# Substitutions in a minibinder against a NUDIX domain-containing protein

The target is a NUDIX domain-containing protein from Clostridiales bacterium.

Target sequence: MTWAEGLRAPIQTDKALLRFDEEVDDGQLTYALIPSTHKGLWVWGQKAGKNTWEFPGGHIEPGETPEQAARRELNEESGAVDFTLTPLCTYSVRWILKDGGLDLPVYGKLFTADIQSFEPLRHEIARIAFFEGLPDTLSYPEIQPYLMQRVIAFRAAINT

Starting minibinder: GKANIKDENGNLVFWADYDDDEDLSDEELVEELIEGLEEFLENMESEEQQRDIARAVFEMNGVEDVEEALDELFQ

Structure prediction before any mutation:
Amino acid sequence: MTWAEGLRAPIQTDKALLRFDEEVDDGQLTYALIPSTHKGLWVWGQKAGKNTWEFPGGHIEPGETPEQAARRELNEESGAVDFTLTPLCTYSVRWILKDGGLDLPVYGKLFTADIQSFEPLRHEIARIAFFEGLPDTLSYPEIQPYLMQRVIAFRAAINT
Amino acid sequence: GKANIKDENGNLVFWADYDDDEDLSDEELVEELIEGLEEFLENMESEEQQRDIARAVFEMNGVEDVEEALDELFQ
């Protein structure tokens, strides 16, 4: 199978429509998201006051490139020091409104990282955990599993 | 604080709590981390993976001599 597999229909869940491989200018991107691993386990974070897990990531700040934002967020949200960082694609999320319609798309840049070393976590991050797969309580259950699947597929393709 | 090592699905989990102000000496910190790690690590298949995860835990918690702590854990 070839490039046609990357053109599959968007993923619709109960609450959201998720698309991969969007083509938008970097100026339209609001998030950088970095599903990451350490020694074969997935790295998940939990912010102070929360009991749900999410990938390292956050908003792209004014004046940052998507890559700069990804590096900053990865360190801030996991303590990562030495890591490889690889961009995958732009993605979009459209949340389903109460009337059944779709909200405007929000665009993010998807990266992946393999983290080699850490430093002590800072006060704004409560916890980091290593999982073989998905945690049981996710901050964004409607999109996080599909984002992870996209990263898994990407890693499998570049290792062959 | 003491970390939860497994979730409801049996996935390998640990954490560091930055809001924990216990005023532990480095030796006391290592002892507490080892206590939390021992049960978690016994379910892993490989000592290499066990050491790698333990190293990350010690690093995240600011242990001063990570290799000494690893030697203590894996005697």

None of these binders has been made or assayed, so every structure and every effect on binding is a prediction.

## N11Q

N11Q, in a binder loop, is predicted to be tolerated, without benefit. Glutamine keeps the amide and extends it by one carbon, but neither this candidate nor the starting design has a reliable placement on the target. The starting design remains the parent sequence.

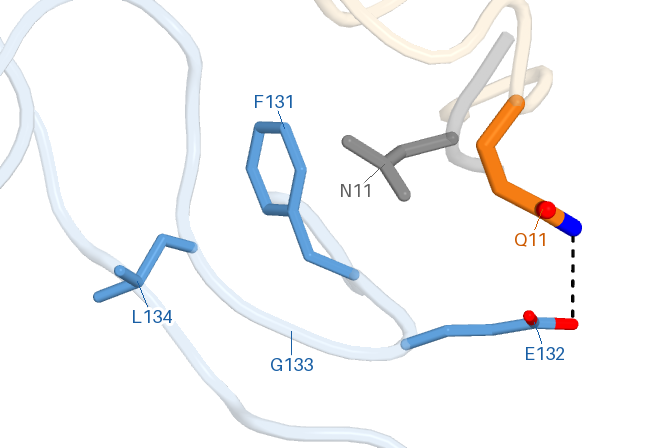
N11Q near target Phe131, Glu132, Gly133 and Leu134; in close-ups, the old side chain is gray, the new one orange and the target's residues blue. Dashes in these pictures mark polar contacts in a single prediction; the discussion ignores those that don't recur across predictions.

## A56S

A56S, in the binder's second helix, leaves predicted binding about the same. Ser56 hydrogen-bonds to target His38 and rests against His38 and Phe118. The hydroxyl thus finds a partner, but with no overall advantage the substitution is not kept.

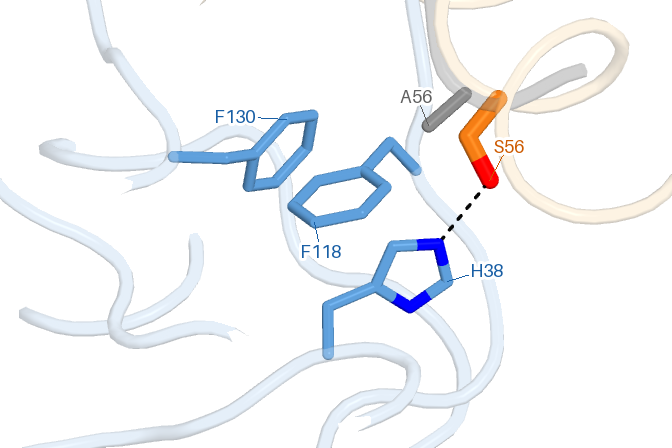
A56S with target His38, Phe118 and Phe130.

## E59F

E59F, in the same helix, underperforms in silico. An aromatic ring replaces a carboxylate, but the binder has no dependable pose with either, so contacts cannot explain the decline.

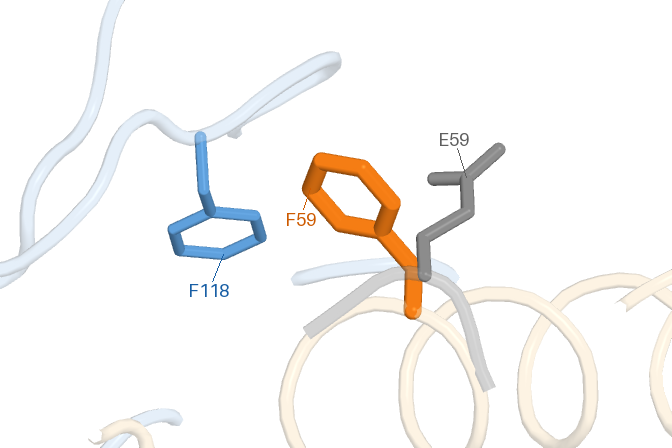
E59F near target Phe118, with the old binder laid onto the new pose.

## Y18T, E59R and G62F

Combining the loop substitutions Y18T and G62F with E59R in the second helix gives a predicted loss. The candidate removes one ring, adds another and reverses a charge. Its placement remains uncertain, and no single substitution can be blamed.

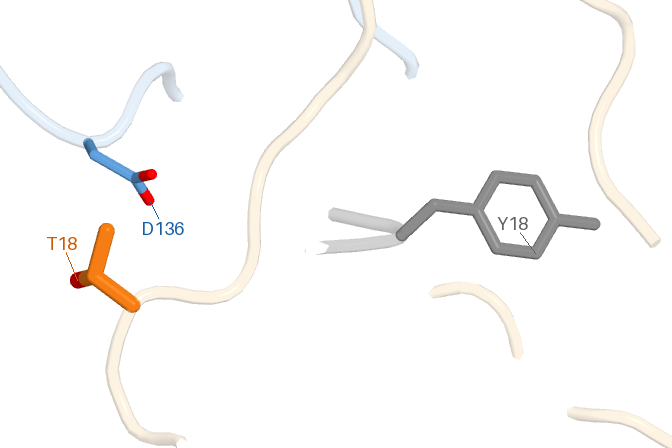
Y18T near target Asp136, with the old binder laid onto the new pose.

## F14M

With F14M, in a binder loop, the modelled interaction gets weaker. Methionine is hydrophobic but more flexible than phenylalanine, which may matter, although there is no reliable complex against which to check this.

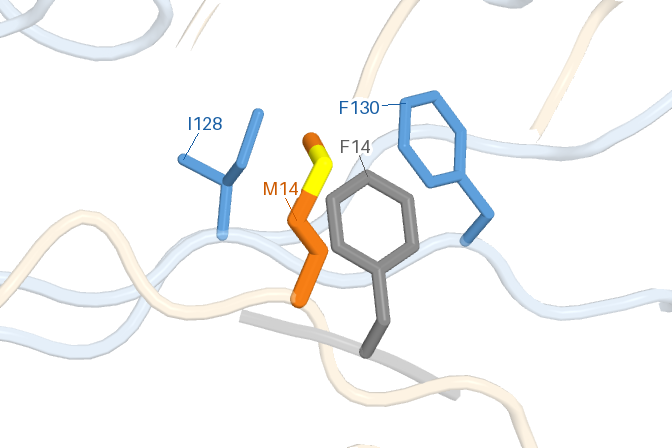
F14M with target Ile128 and Phe130.

## N9R, W15I and D52V

The candidate carrying N9R and W15I in a loop and D52V in the second helix is expected to be a weaker binder. It is more positively charged and lacks a large indole ring, but its position on the target is unresolved, leaving the cause open.

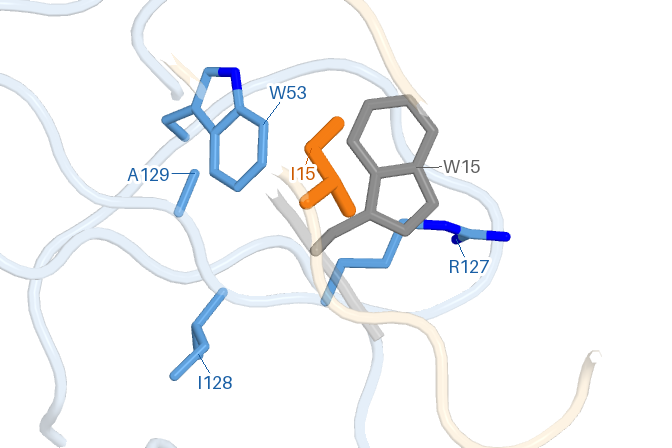
W15I with target Trp53, Arg127, Ile128 and Ala129.

## D17Y, D19T and Q49M

The loop substitutions D17Y and D19T, together with Q49M in the second helix, are predicted to be tolerated. Tyr17 and Thr19 make no lasting contact with the target, and Met49 only grazes target Lys39. The starting design is still the parent sequence.

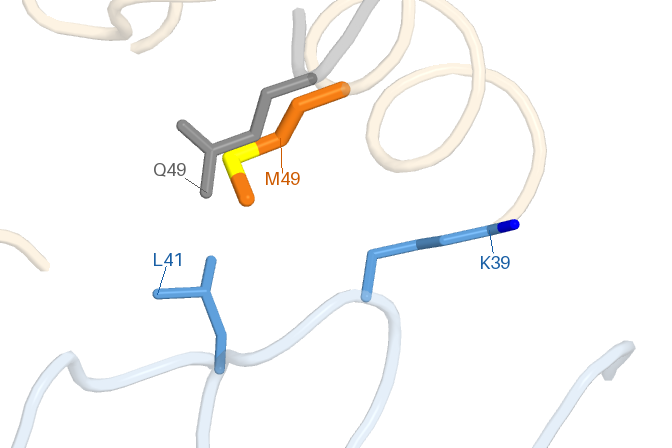
Q49M with target Lys39 and Leu41.

## D20N, D52W and M60I

D20N in a loop, with D52W and M60I in the second helix, is predicted to be advantageous, and the candidate becomes the parent sequence. The binder now has a defined placement. Trp52 lies against target Lys39 and forms a hydrogen bond involving backbone with target His38, while Ile60 meets target Phe118, Leu121 and Ile128. Asn20 has no consistent partner.

A branched hydrocarbon suits that nonpolar patch, and an indole can cover the aliphatic part of a lysine. The helix probably gains anchorage in this way, though the individual contributions cannot be separated.

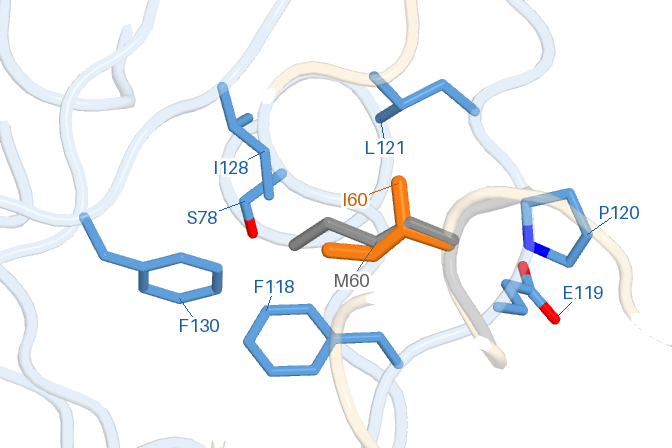
M60I with target Ser78, Phe118, Glu119, Pro120, Leu121, Ile128 and Phe130.

## V13G

V13G, in a binder loop, produces a large predicted gain and is carried forward. Val13 rests on target Phe131, whereas Gly13 only brushes Phe130 and Phe131. The new contacts arise elsewhere: binder Ile5 reaches target Trp53 and Phe131, and binder Asp17 gains a hydrogen bond involving backbone with target Arg127. Removing the side chain may give the loop room or flexibility to settle along the target strand.

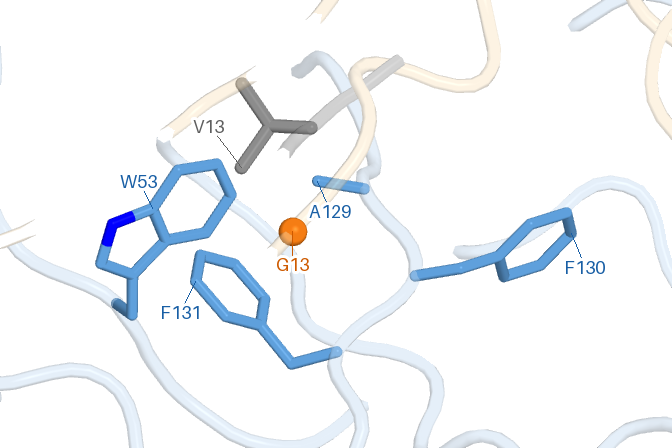
V13G with target Trp53, Ala129, Phe130 and Phe131.

## F14L, A16P and W52D

F14L and A16P in the loop, combined with W52D in the second helix, are predicted to be severely damaging, and the defined pose disappears. In the parent sequence, Phe14 and Ala16 pair backbone to backbone with target Phe130 and Ile128, respectively, and Trp52 covers target His38 and Lys39. Proline lacks the amide hydrogen used in strand pairing, and aspartate cannot replace an indole's surface. Any of the substitutions could contribute.

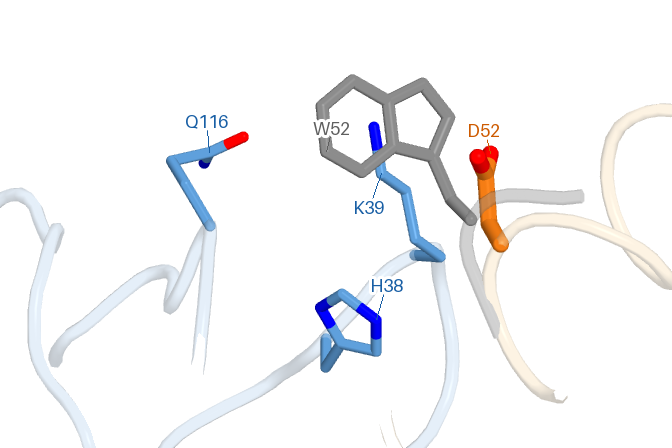
W52D with target His38, Lys39 and Gln116.

## I60A

I60A, in the second helix, is expected to give a much weaker binder. Ile60 sits against target Phe118 and Ile128, and with alanine the binder no longer docks reliably. A methyl group is presumably too small to fill this hydrophobic site.

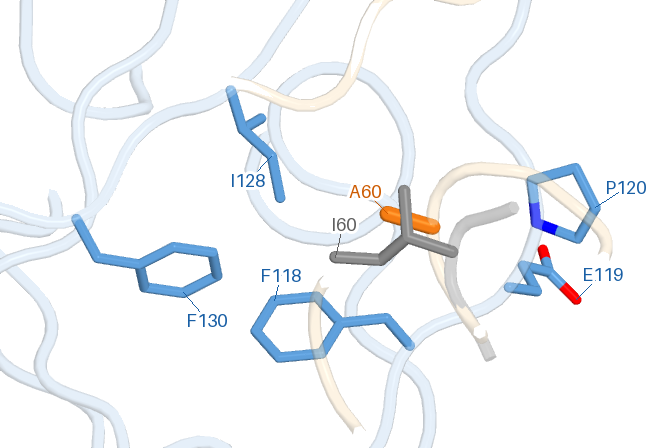
I60A with target Phe118, Glu119, Pro120, Ile128 and Phe130.

## N43D

N43D, in the first helix, brings a predicted loss. Asn43 makes only glancing contact with target Glu132, and Asp43 has no steady partner, perhaps because the carboxylates repel. Binder Ile53 and Ile60 gain packing on target Phe130 and Leu121, respectively, but binder Ile5 leaves target Trp53 and Phe131, and binder Ala16 stops packing against target Ile128.

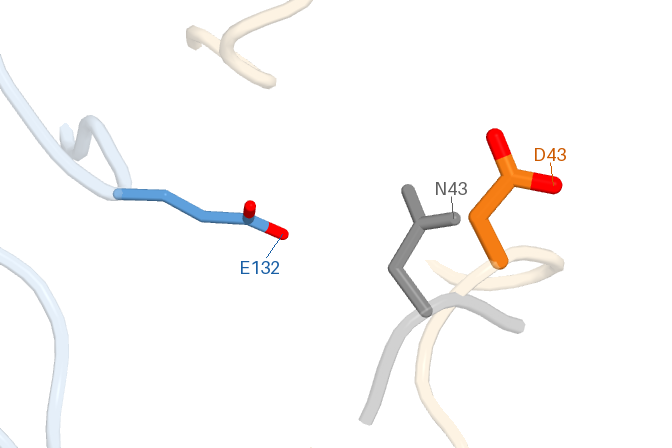
N43D with target Glu132.

## D17E

The modelled interaction weakens with the loop substitution D17E. Asp17 forms a salt bridge with target Arg127, along with hydrogen bonds involving backbone to Arg127 and Ile128. Glu17 keeps the salt bridge but loses those hydrogen bonds, suggesting that the longer side chain fits less well despite its matching charge. Binder Ala16 and Asp19 also lose packing, and new contacts from binder Trp15, Ile53 and Ile60 do not compensate.

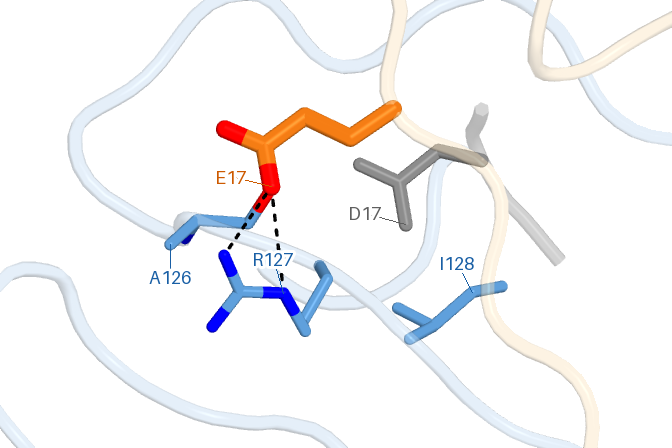
D17E with target Ala126, Arg127 and Ile128.

## F14H

F14H, in the same loop, underperforms badly in silico, and the binder's placement becomes uncertain. Phe14 pairs with target Phe130 through its backbone, which histidine could also do, so that contact does not explain the result. Since methionine also fares poorly here, the large nonpolar ring may help to organize the binder itself.

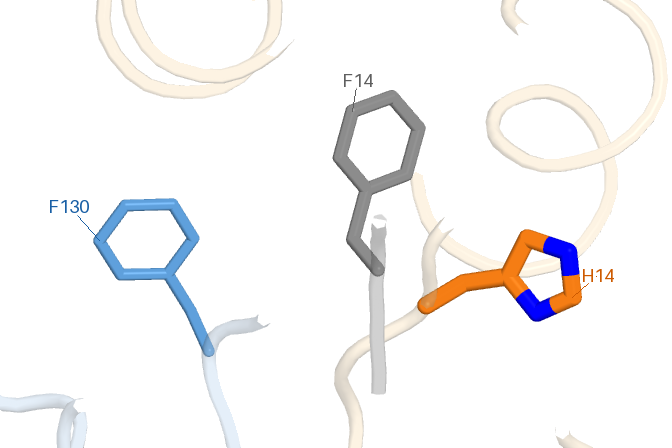
F14H with target Phe130.

## F40T

F40T, in the first helix, is predicted to be highly damaging. Phe40 leans on target Leu41, whereas the smaller, more polar threonine has no persistent target contact. Binder Met44 also leaves Leu41, and binder Asp19 loses its salt bridge to target Arg127. Although binder Phe14 gains packing on target Phe130, the ring at position 40 appears to support a wider part of the interface.

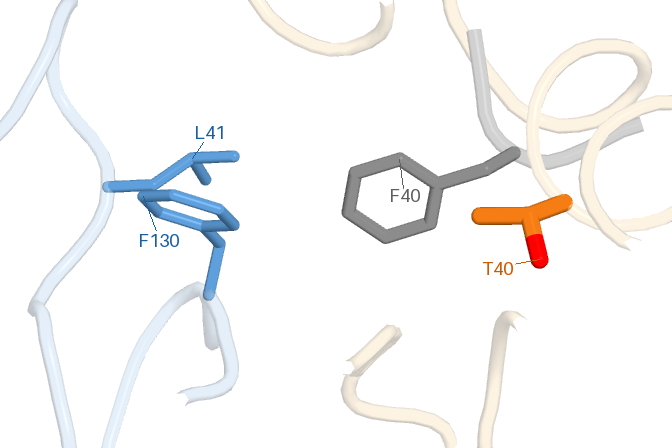
F40T with target Leu41 and Phe130.

## D7Y

A large predicted loss follows D7Y, in a binder loop. Asp7 hydrogen-bonds to the backbone of target Asp136 despite their like charges, while Tyr7 makes no stable contact. Binder Glu8, Asn9 and Asn11 find new partners, but binder Ile5 loses its aromatic neighbours on the target, and binder Ala16 loses its backbone pairing with target Ile128. The short hydrogen-bond acceptor may position the loop in a way that tyrosine cannot.

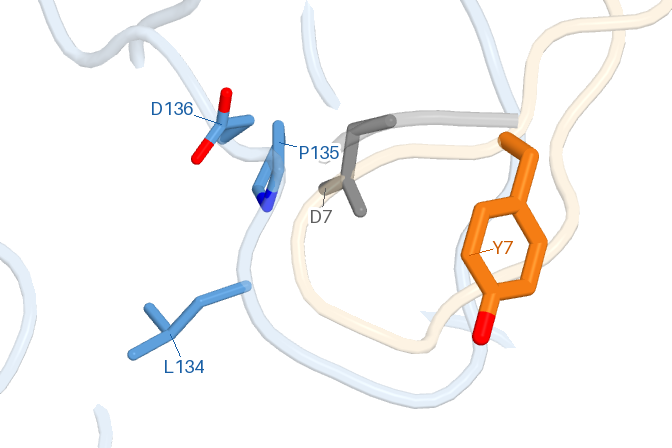
D7Y with target Leu134, Pro135 and Asp136.

## N43E, I53Q and G62F

N43E in the first helix, I53Q in the second and G62F in a loop together yield a candidate expected to be a far weaker binder, with no dependable pose. In the parent sequence, Ile53 contacts target Leu41, while Asn43 and Gly62 skim target Glu132 and Pro120, respectively. Charge repulsion, lost hydrophobic packing and crowding are all plausible, but cannot be told apart.

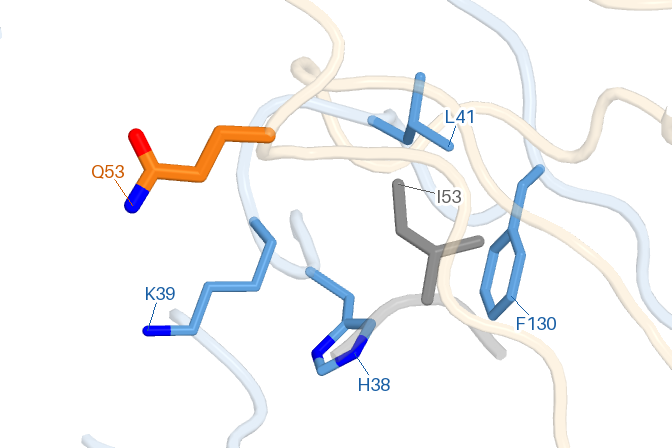
I53Q with target His38, Lys39, Leu41 and Phe130, with the variant laid onto the earlier design's pose.

## A16H

A16H, in a binder loop, outperforms the parent sequence in silico and is retained. Ala16 pairs with the backbone of target Ile128 and nestles against Ile128 and Phe130, whereas His16 merely grazes target Arg127. Binder Ile5 loses its packing, and binder Asp17 its hydrogen bond involving backbone with Arg127.

In exchange, binder Asn9 meets target Asp136, Asn11 meets target Phe131, and Leu12 pairs backbone to backbone with target Glu132. The benefit therefore seems to come from a rearranged loop more than from histidine's own contacts.

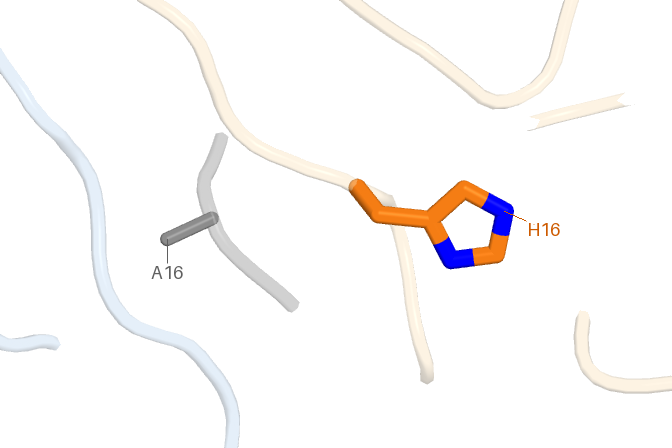
A16H, with the old binder laid onto the new pose and no target residue close enough to be drawn.

## The design with V13G, A16H, D20N, D52W and M60I

The best design carries these five substitutions. It has a confidently modelled interface and is predicted to bind far better than the starting design.

Final minibinder: GKANIKDENGNLGFWHDYDNDEDLSDEELVEELIEGLEEFLENMESEEQQRWIARAVFEINGVEDVEEALDELFQ

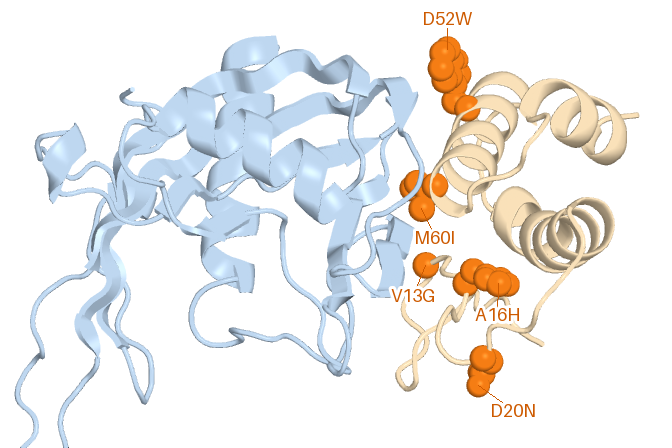
The final complex, with the target pale blue, the binder pale orange and side chains that differ from the start as orange spheres.

## What the predictions favor against this target

The predictions favor substantial hydrophobic side chains facing the target's strands. Binder Ile60 fits among target Phe118, Leu121, Ile128 and Phe130, while binder Phe40, Met44 and Ile53 cover target Leu41. Positions 40 and 60 have the most direct support. Binder Trp52 lies over target His38 and Lys39, though it is never varied alone, and at position 56 either alanine or serine serves in the starting design.

In the binder loop, Leu12 and Phe14 pair with the backbone of target Glu132 and Phe130, and Trp15 lies against target Trp53, Ala129 and Phe131. Glycine is favored at position 13, phenylalanine at 14 and histidine at 16. Short acidic side chains suit the ends of this segment: binder Asp7 reaches the backbone of target Asp136, and binder Asp17 and Asp19 form salt bridges with target Arg127.

The predictions argue against shrinking binder Phe40 or Ile60, replacing Phe14, lengthening Asp17, putting tyrosine at position 7, or placing an acid at position 43 beside target Glu132.